# Side-chain replacements in an antibody Fv modelled against a DUF1653 protein

## The starting design

The target was a DUF1653 domain-containing protein from Cytophagales, possibly a single domain of it, and the binder was an antibody Fv. All structures and effects on binding described here came from a predictive model, not from laboratory measurement.

Target sequence: MNQKDYLVKATNNKDYNIRLCEILATGSETEACDKIYIIYKTPEGEYLKRVKHFHPMSGAPDVTYEIISSKEFAHYQQQKLI

Starting design: VH: EVQLVESGGGLIQPGGSLRLSCAASGFTFSSYVMSWVRQAPGKGLEWVSVIYLNGNTYYADSVKGRFTISRDNSKNTLYLQMSSLRAEDTAVYYCARDRMQAFRYWGQGTMVTVSS VL: DIQMTQSPFTLSASVGDRVTITCRASQSDESSHNWYQQKPGKAPKLLIYAALILASGVPSRFSGSESGTDFTLTISSLQPEDFATYYCQQSENDIWTFGQGTKVEIK

The two are predicted to dock like this:
């Protein structure tokens, strides 16, 4: 297993090893949106949000990783998995 | 209620051609990626083909050059044109509604038998 | 990198058992991993999508996990209606690939 398979770069340009993170939440952004998210807790206590955006028009999805605030994370805690 | 109903299966000789149809209802057909998935008797699932909203199509290697997926959004219908059929194409063929690369809704399937 | 290895191929279990099915597949940011249940004569039913997310209407005894290239379906307490065949499935590069299946049988 290659260690690089777990390293991701967030929009703040910092690298994170998601193998070391705890999954806190998963779900879909909206009913009409082809986006799913995973929210991790990093070893440093940050909230790292992964969003995968599917494109039914043309196929290839894209993925972003963003550090979010605890206030923003609270919004996602009110949502349940579909 | 989402419904997908396949039709057009039957018995055909090797080398023959057959067109399957999938009638969709209960959702906005033109807004969804659609796929065909098949299952040979007693065997596992095998994805066959996908059609995206822009018209892009992709195929499993086992069917490339012989099968053509298409859709008619005005009729809420998905098609699979099969040609140069082989015995190994014998299977139940399902149409499936694709969302986020997963198949939430499936039809009941239509049986295609390719035999001499 | 397309090889999917699903194990076990057959599993004998009793009602109430914890059942674990494993699928090894490639992992990338652009891949997705799903789990399906199929009973004889029926179309497959989506259980888990995006490796972790329970599909609507699926009982909470089903769960998914991922660790690198290993993807797992767990049934925490097997029920009589859970005797079926289970498939993992990967979507990557506009290709969908299914595992070979795991038949869960009554012991």
């Amino acid at each position: 297993m290659n260690q690089k398979d777990y390293l991701v770069k967030a929009t703040n340009n910092k690298d994170y090893n998601i193998r070391l993170c705890e999954i806190l939440a998963t779900g879909s952004e909206t009913e009409a949106c082809d986006k799913i998210y995973i929210i991790y807790k990093t070893p440093e206590g940050e909230y790292l949000k992964r969003v995968k955006h599917f494109h039914p028009m043309s196929g290839a999805p894209d993925v972003t990783y963003e550090i979010i605030s605890s206030k923003e994370f609270a919004h996602y805690q009110q949502q349940k998995l579909i | 209620e989402v419904q997908l109903v396949e039709s057009g299966g039957g018995l055909i000789q090797p080398g023959g051609s057959l067109r399957l149809s999938c009638a969709a209802s209960g959702f906005t057909f033109s807004s969804y990626v659609m796929s065909w998935v098949r299952q040979a008797p007693g065997k596992g699932l095998e994805w066959v083909s996908v059609i995206y909203l822009n018209g892009n199509t992709y195929y499993a290697d086992s069917v490339k050059g012989r099968f053509t997926i298409s859709r008619d959004n005005s009729k809420n219908t998905l098609y699979l044109q099969m040609s140069s059929l082989r015995a190994e194409d014998t299977a139940v063929y399902y149409c499936a509604r694709d969302r986020m690369q997963a198949f939430r809704y499936w039809g009941q399937g239509t049986m295609v038998t390719v035999s001499s | 990198d397309i090889q999917m290895t699903q194990s076990p191929f057959t599993l004998s279990a009793s009602v109430g058992d914890r059942v674990t099915i494993t699928c090894r597949a490639s992992q990338s940011d652009e891949s997705s991993h799903n789990w399906y249940q199929q009973k004889p004569g029926k179309a497959p039913k989506l259980l888990i999508y995006a490796a972790l997310i329970l599909a609507s209407g699926v009982p909470s005894r089903f769960s998914g996990s991922e660790s690198g290239t290993d993807f797992t379906l767990t049934i925490s307490s097997l029920q009589p209606e859970d005797f079926a065949t289970y498939y993992c499935q990967q979507s990557e590069n506009d290709i969908w690939t299914f595992g070979q299946g795991t038949k869960v049988e009554i012991k």

Residues are numbered sequentially along each chain, without an antibody numbering scheme.

Heavy V33 and CDR-H2 lay against the target's P56–G59 loop, with heavy L53 and N54 making backbone hydrogen bonds to it. In CDR-H3, heavy R99 formed a salt bridge with target D34, while heavy M100 packed against target D34 and F54. CDR-L1 reached target K52 and V63, and CDR-L2 covered the strand residues I23, T26, G27, I36 and I38.

Each step was applied to the best design so far, the incumbent, and compared with it. Only replacements that produced a new incumbent were carried forward.

## CDR-H3 and CDR-H2

The first step combined heavy R99Q, heavy M100F and light D94N, and its predicted effect was to improve binding. Heavy Q99 traded the salt bridge and backbone hydrogen bonds of arginine for a hydrogen bond to target D34. Heavy F100 kept the methionine's contacts and added target S28 and I36, suggesting that a broad ring suited this partly hydrophobic patch. Light Y49 also engaged those residues, while light N94 remained peripheral. No replacement could be credited alone, and the variant became the incumbent.

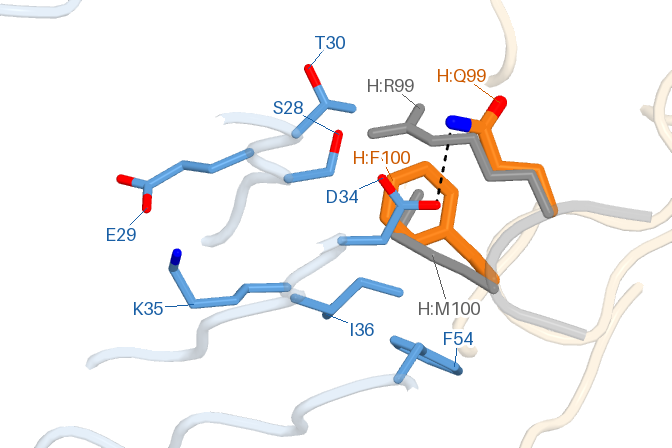
Heavy M100F and R99Q near target S28, D34, I36 and F54, with old side chains gray, new ones orange and target residues blue. These views use one predicted model apiece and draw its polar contacts as dashes; the discussion ignores those that don't recur across predictions.

With heavy V33A and L53F, the binder was predicted to bind far less tightly. Both original residues had packed against target P56, and heavy L53 had also bonded to the loop's backbone. The variant could not be placed reliably, so a disturbed fit around the proline was only an inference.

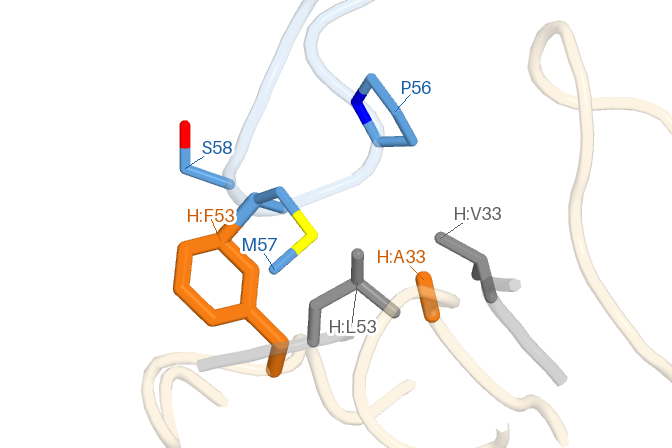
Heavy L53F and V33A beside target P56, M57 and S58.

After heavy F100M and light S32I, the modelled interface was plausibly less stable. The methionine touched target C33 but lost S28 and D34. Light I32 packed against target K52 and F54, but lacked the hydroxyl that had bonded to K52. The hydrogen bonds from heavy Q99 and light Y49 also disappeared.

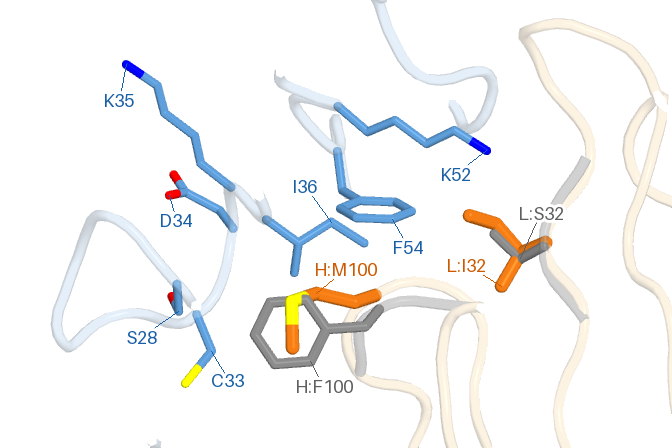
Heavy F100M and light S32I with target S28, D34, I36, K52 and F54.

## The light-chain loops

Light S28N, L52Y and I53W together likely made the Fv a looser binder, according to the model. Light N28 gained a backbone hydrogen bond to target D5, and light Y52 stayed on T26, while light W53 exchanged target I36 for S28. The pose shifted, and heavy F100 lost target S28 and I36, possibly because the larger rings crowded the strand surface.

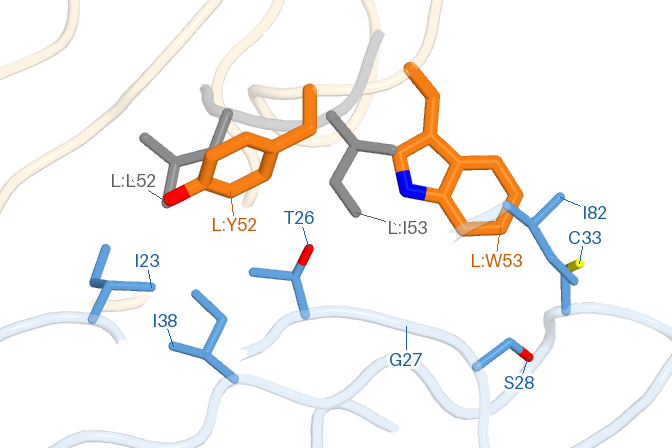
Light I53W and L52Y near target T26, G27 and S28.

Introduced into the incumbent, light Q27Y and S31N produced a predicted gain in binding. The glutamine had made no lasting contact, whereas the tyrosine packed against target Y6, a plausible aromatic pairing. Light N31 preserved the backbone hydrogen bond to target K52, and light D29 gained one as light S32 lost its bond to that residue. Both replacements were retained.

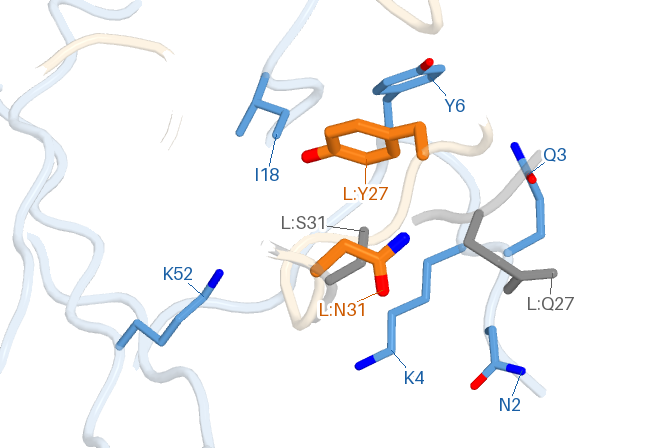
Light Q27Y and S31N with target Y6, I18 and K52.

The light E30K variant showed a gain in computed affinity and became the incumbent. Glutamate and lysine alike only grazed target K52, P61 and V63, and contacts with target S58 and R50 were lost elsewhere. The contacts therefore did not explain the result.

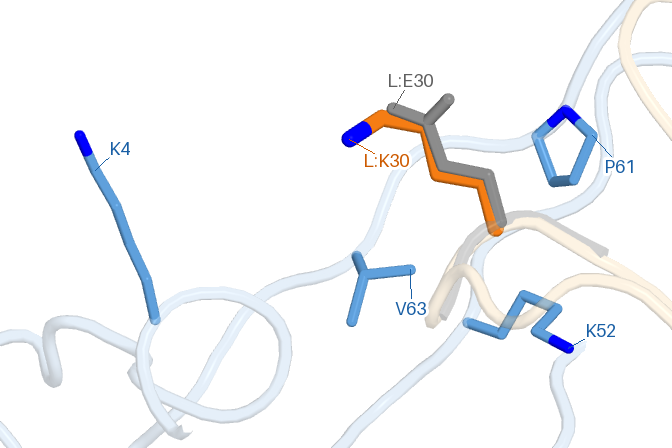
Light E30K near target K52, P61 and V63.

## CDR-H2 and the target's P56–G59 loop

The predicted effect of heavy N54F with light K30V and S32V was to reduce binding sharply. The phenylalanine still packed against target M57 but made none of the asparagine's hydrogen bonds. The valines, at formerly marginal positions, gained packing on target A60, F54 and P61. However, heavy V33 and Y52 lost their packing on target P56, and heavy L53 its backbone bond there, which the added hydrophobic contact apparently could not offset.

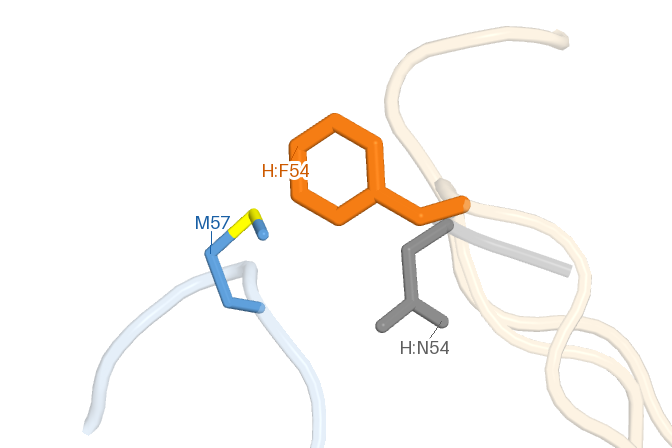
Heavy N54F beside target M57, with the old binder laid onto the new pose.

With heavy Y52L, L53D and N56D, the binder appeared to bind far less tightly in the model, which found no dependable pose. Heavy Y52 and L53 had covered target P56–G59, and heavy N56 had bonded to the backbone of S58. Removing a ring and placing carboxylates against this uncharged stretch may both have been costly.

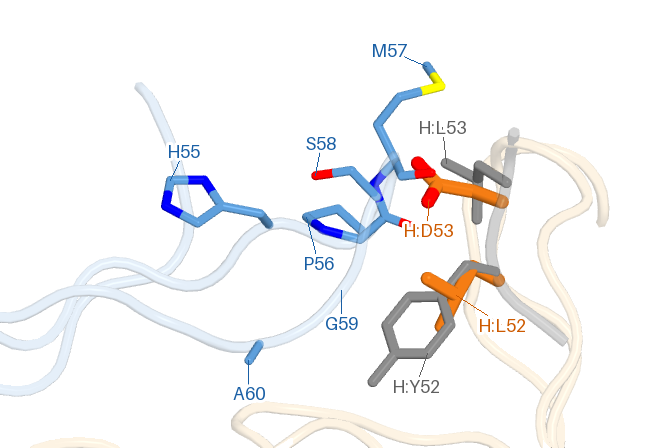
Heavy Y52L and L53D near target H55–A60, with the variant laid onto the earlier design's pose.

## Aromatic positions and the target's strands

After heavy Y52W, heavy F100M and light Y27Q, the predicted interface was much less stable. The tryptophan stayed on the loop, exchanging target G59 for M57. The methionine gave up target S28, K35 and I36, and the glutamine only brushed D5 and Y6, where tyrosine had packed. Both reversions thus shed aromatic packing, although their separate costs were unknown.

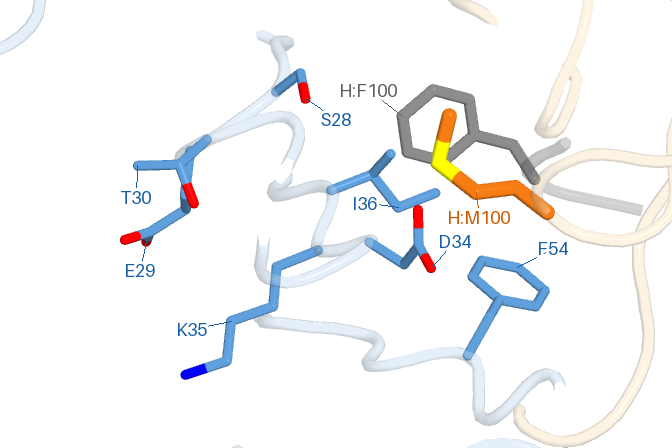
Heavy F100M among target S28, D34, K35, I36 and F54.

Light D29Y alone likely made the modelled Fv a far looser binder. The aspartate had packed against target V63 and Y65, hydrogen-bonded to Y65 and made a backbone bond to K52. The tyrosine made only a backbone bond to target R50, suggesting that the site could not accommodate a ring in place of the short carboxylate.

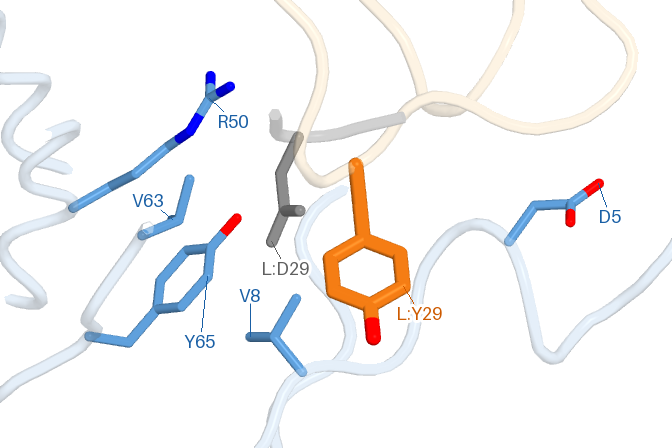
Light D29Y with target R50, V63 and Y65.

Introduced into the incumbent, heavy V33P and light L52V produced a loss in predicted binding. The proline still packed against target P56, and the shorter valine touched I23 instead of T26. CDR-H2 gained contacts, but heavy Q99 left target D34 and light Y49 lost its hydrogen bond to S28, so the cost may have been indirect.

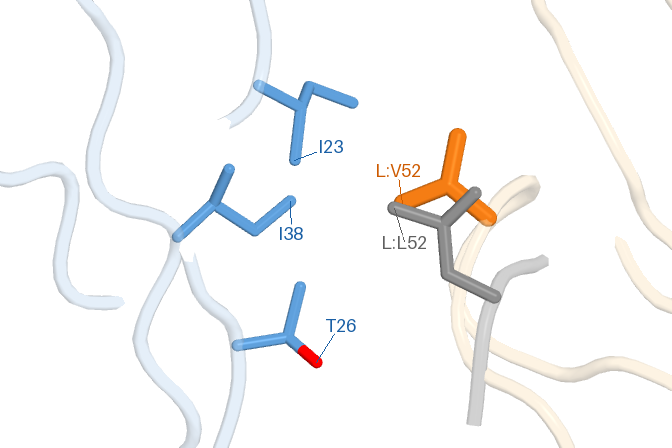
Light L52V near target I23, T26 and I38.

The variant carrying heavy L53V, light D29T and light N31Y showed a loss in computed affinity. The valine reproduced the leucine's contacts. Light Y31 reached target I23 and I38 but gave up the bond to K52, and light T29 held none of the aspartate's contacts. Light Y27 also left target Y6, pointing to CDR-L1 as the likelier cause.

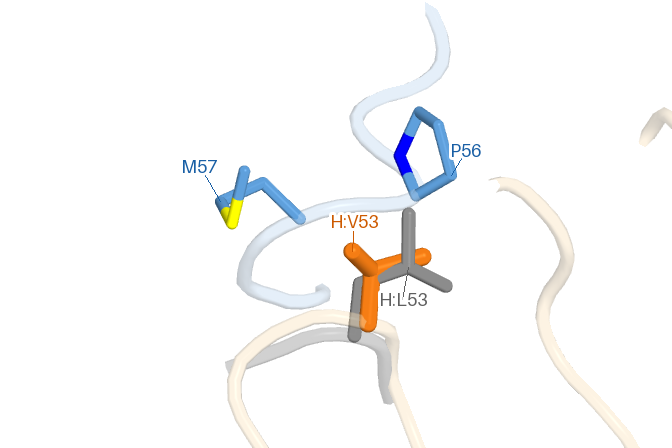
Heavy L53V beside target P56 and M57.

## Contacts around target M57, I36 and K52

The predicted effect of heavy N54G and light A50G was to improve binding, and both were retained. Heavy G54 kept the backbone-to-backbone bond with target M57 while shedding the asparagine's other contacts. Light G50 only grazed target I36, where alanine had packed, and light L52 regained I38. The glycines may have let the loops settle more comfortably, though the contacts offered little explanation.

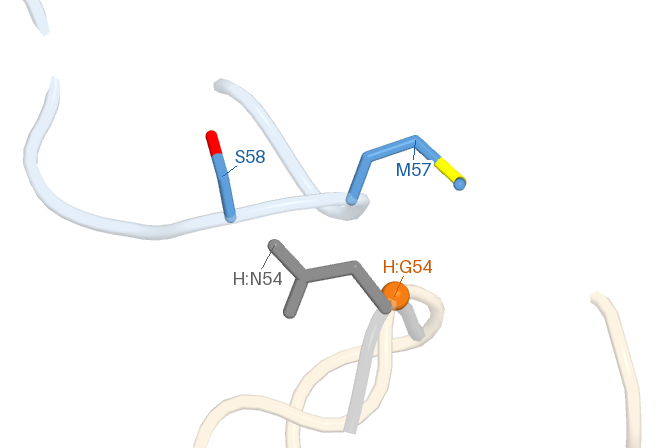
Heavy N54G beside target M57 and S58.

With light I53F, the binder was predicted to bind less tightly. The ring kept the isoleucine's contacts with target G27 and I36 and added T26, but heavy Q99 lost target D34 and light Y49 its packing on S28. As with tryptophan here, extra bulk may have displaced neighbouring contacts.

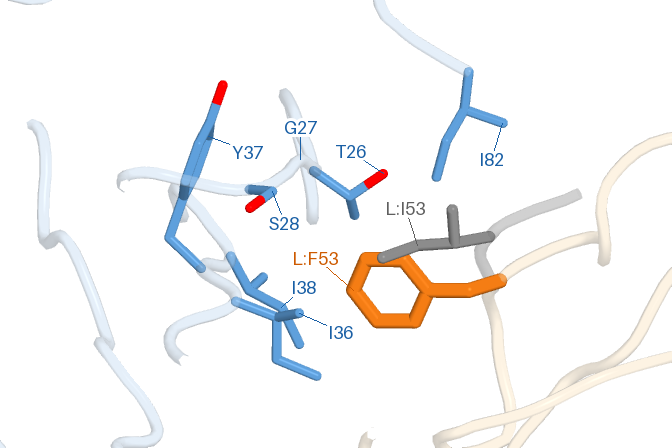
Light I53F near target T26, G27, S28 and I36.

After light D29E and N31K, the modelled interface was plausibly less stable. The lysine kept the backbone bond to target K52. The glutamate preserved most of the aspartate's contacts and added a backbone bond to target R50, but no longer packed against Y65. Its extra length may have mattered, as might the lysine's charge near target K52.

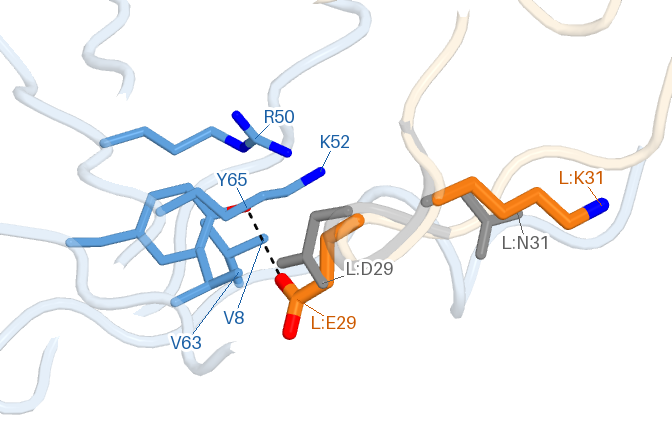
Light D29E and N31K with target R50, K52, V63 and Y65.

## The final design

The best design carried heavy N54G, R99Q and M100F with light Q27Y, E30K, S31N, A50G and D94N. Its predicted binding was far better than that of the starting design, and its interface was modelled with confidence.

Final design: VH: EVQLVESGGGLIQPGGSLRLSCAASGFTFSSYVMSWVRQAPGKGLEWVSVIYLGGNTYYADSVKGRFTISRDNSKNTLYLQMSSLRAEDTAVYYCARDQFQAFRYWGQGTMVTVSS VL: DIQMTQSPFTLSASVGDRVTITCRASYSDKNSHNWYQQKPGKAPKLLIYGALILASGVPSRFSGSESGTDFTLTISSLQPEDFATYYCQQSENNIWTFGQGTKVEIK

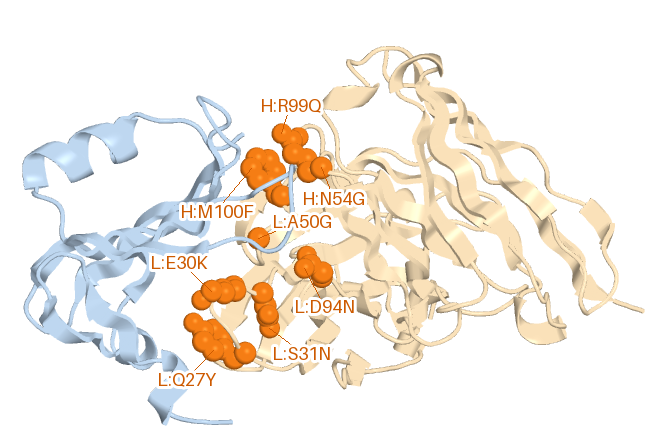
The final complex, with the target pale blue, the binder pale orange and side chains that differ from the start as orange spheres.

## What the target wants from a binder

At the target's P56–G59 loop, the predictions favored hydrophobic packing from heavy V33, Y52 and L53, with backbone hydrogen bonds from heavy L53 and G54. Around target D34, I36 and F54, they favored an aromatic heavy F100 beside a neutral, polar heavy Q99. The adjoining strands suited aliphatic light L52 and I53, with light Y49 bonding to target S28. In CDR-L1, the preferred residues were an aromatic Y27 against target Y6, a short acidic D29 at target V63 and Y65, and lysine over glutamate at position 30.

The predictions argued against rings at light 29 and 53 and, from combined replacements only, against phenylalanine or acidic residues in CDR-H2 and methionine at heavy 100. Added contacts generally did not help when they came at the expense of those with target P56, D34 or S28.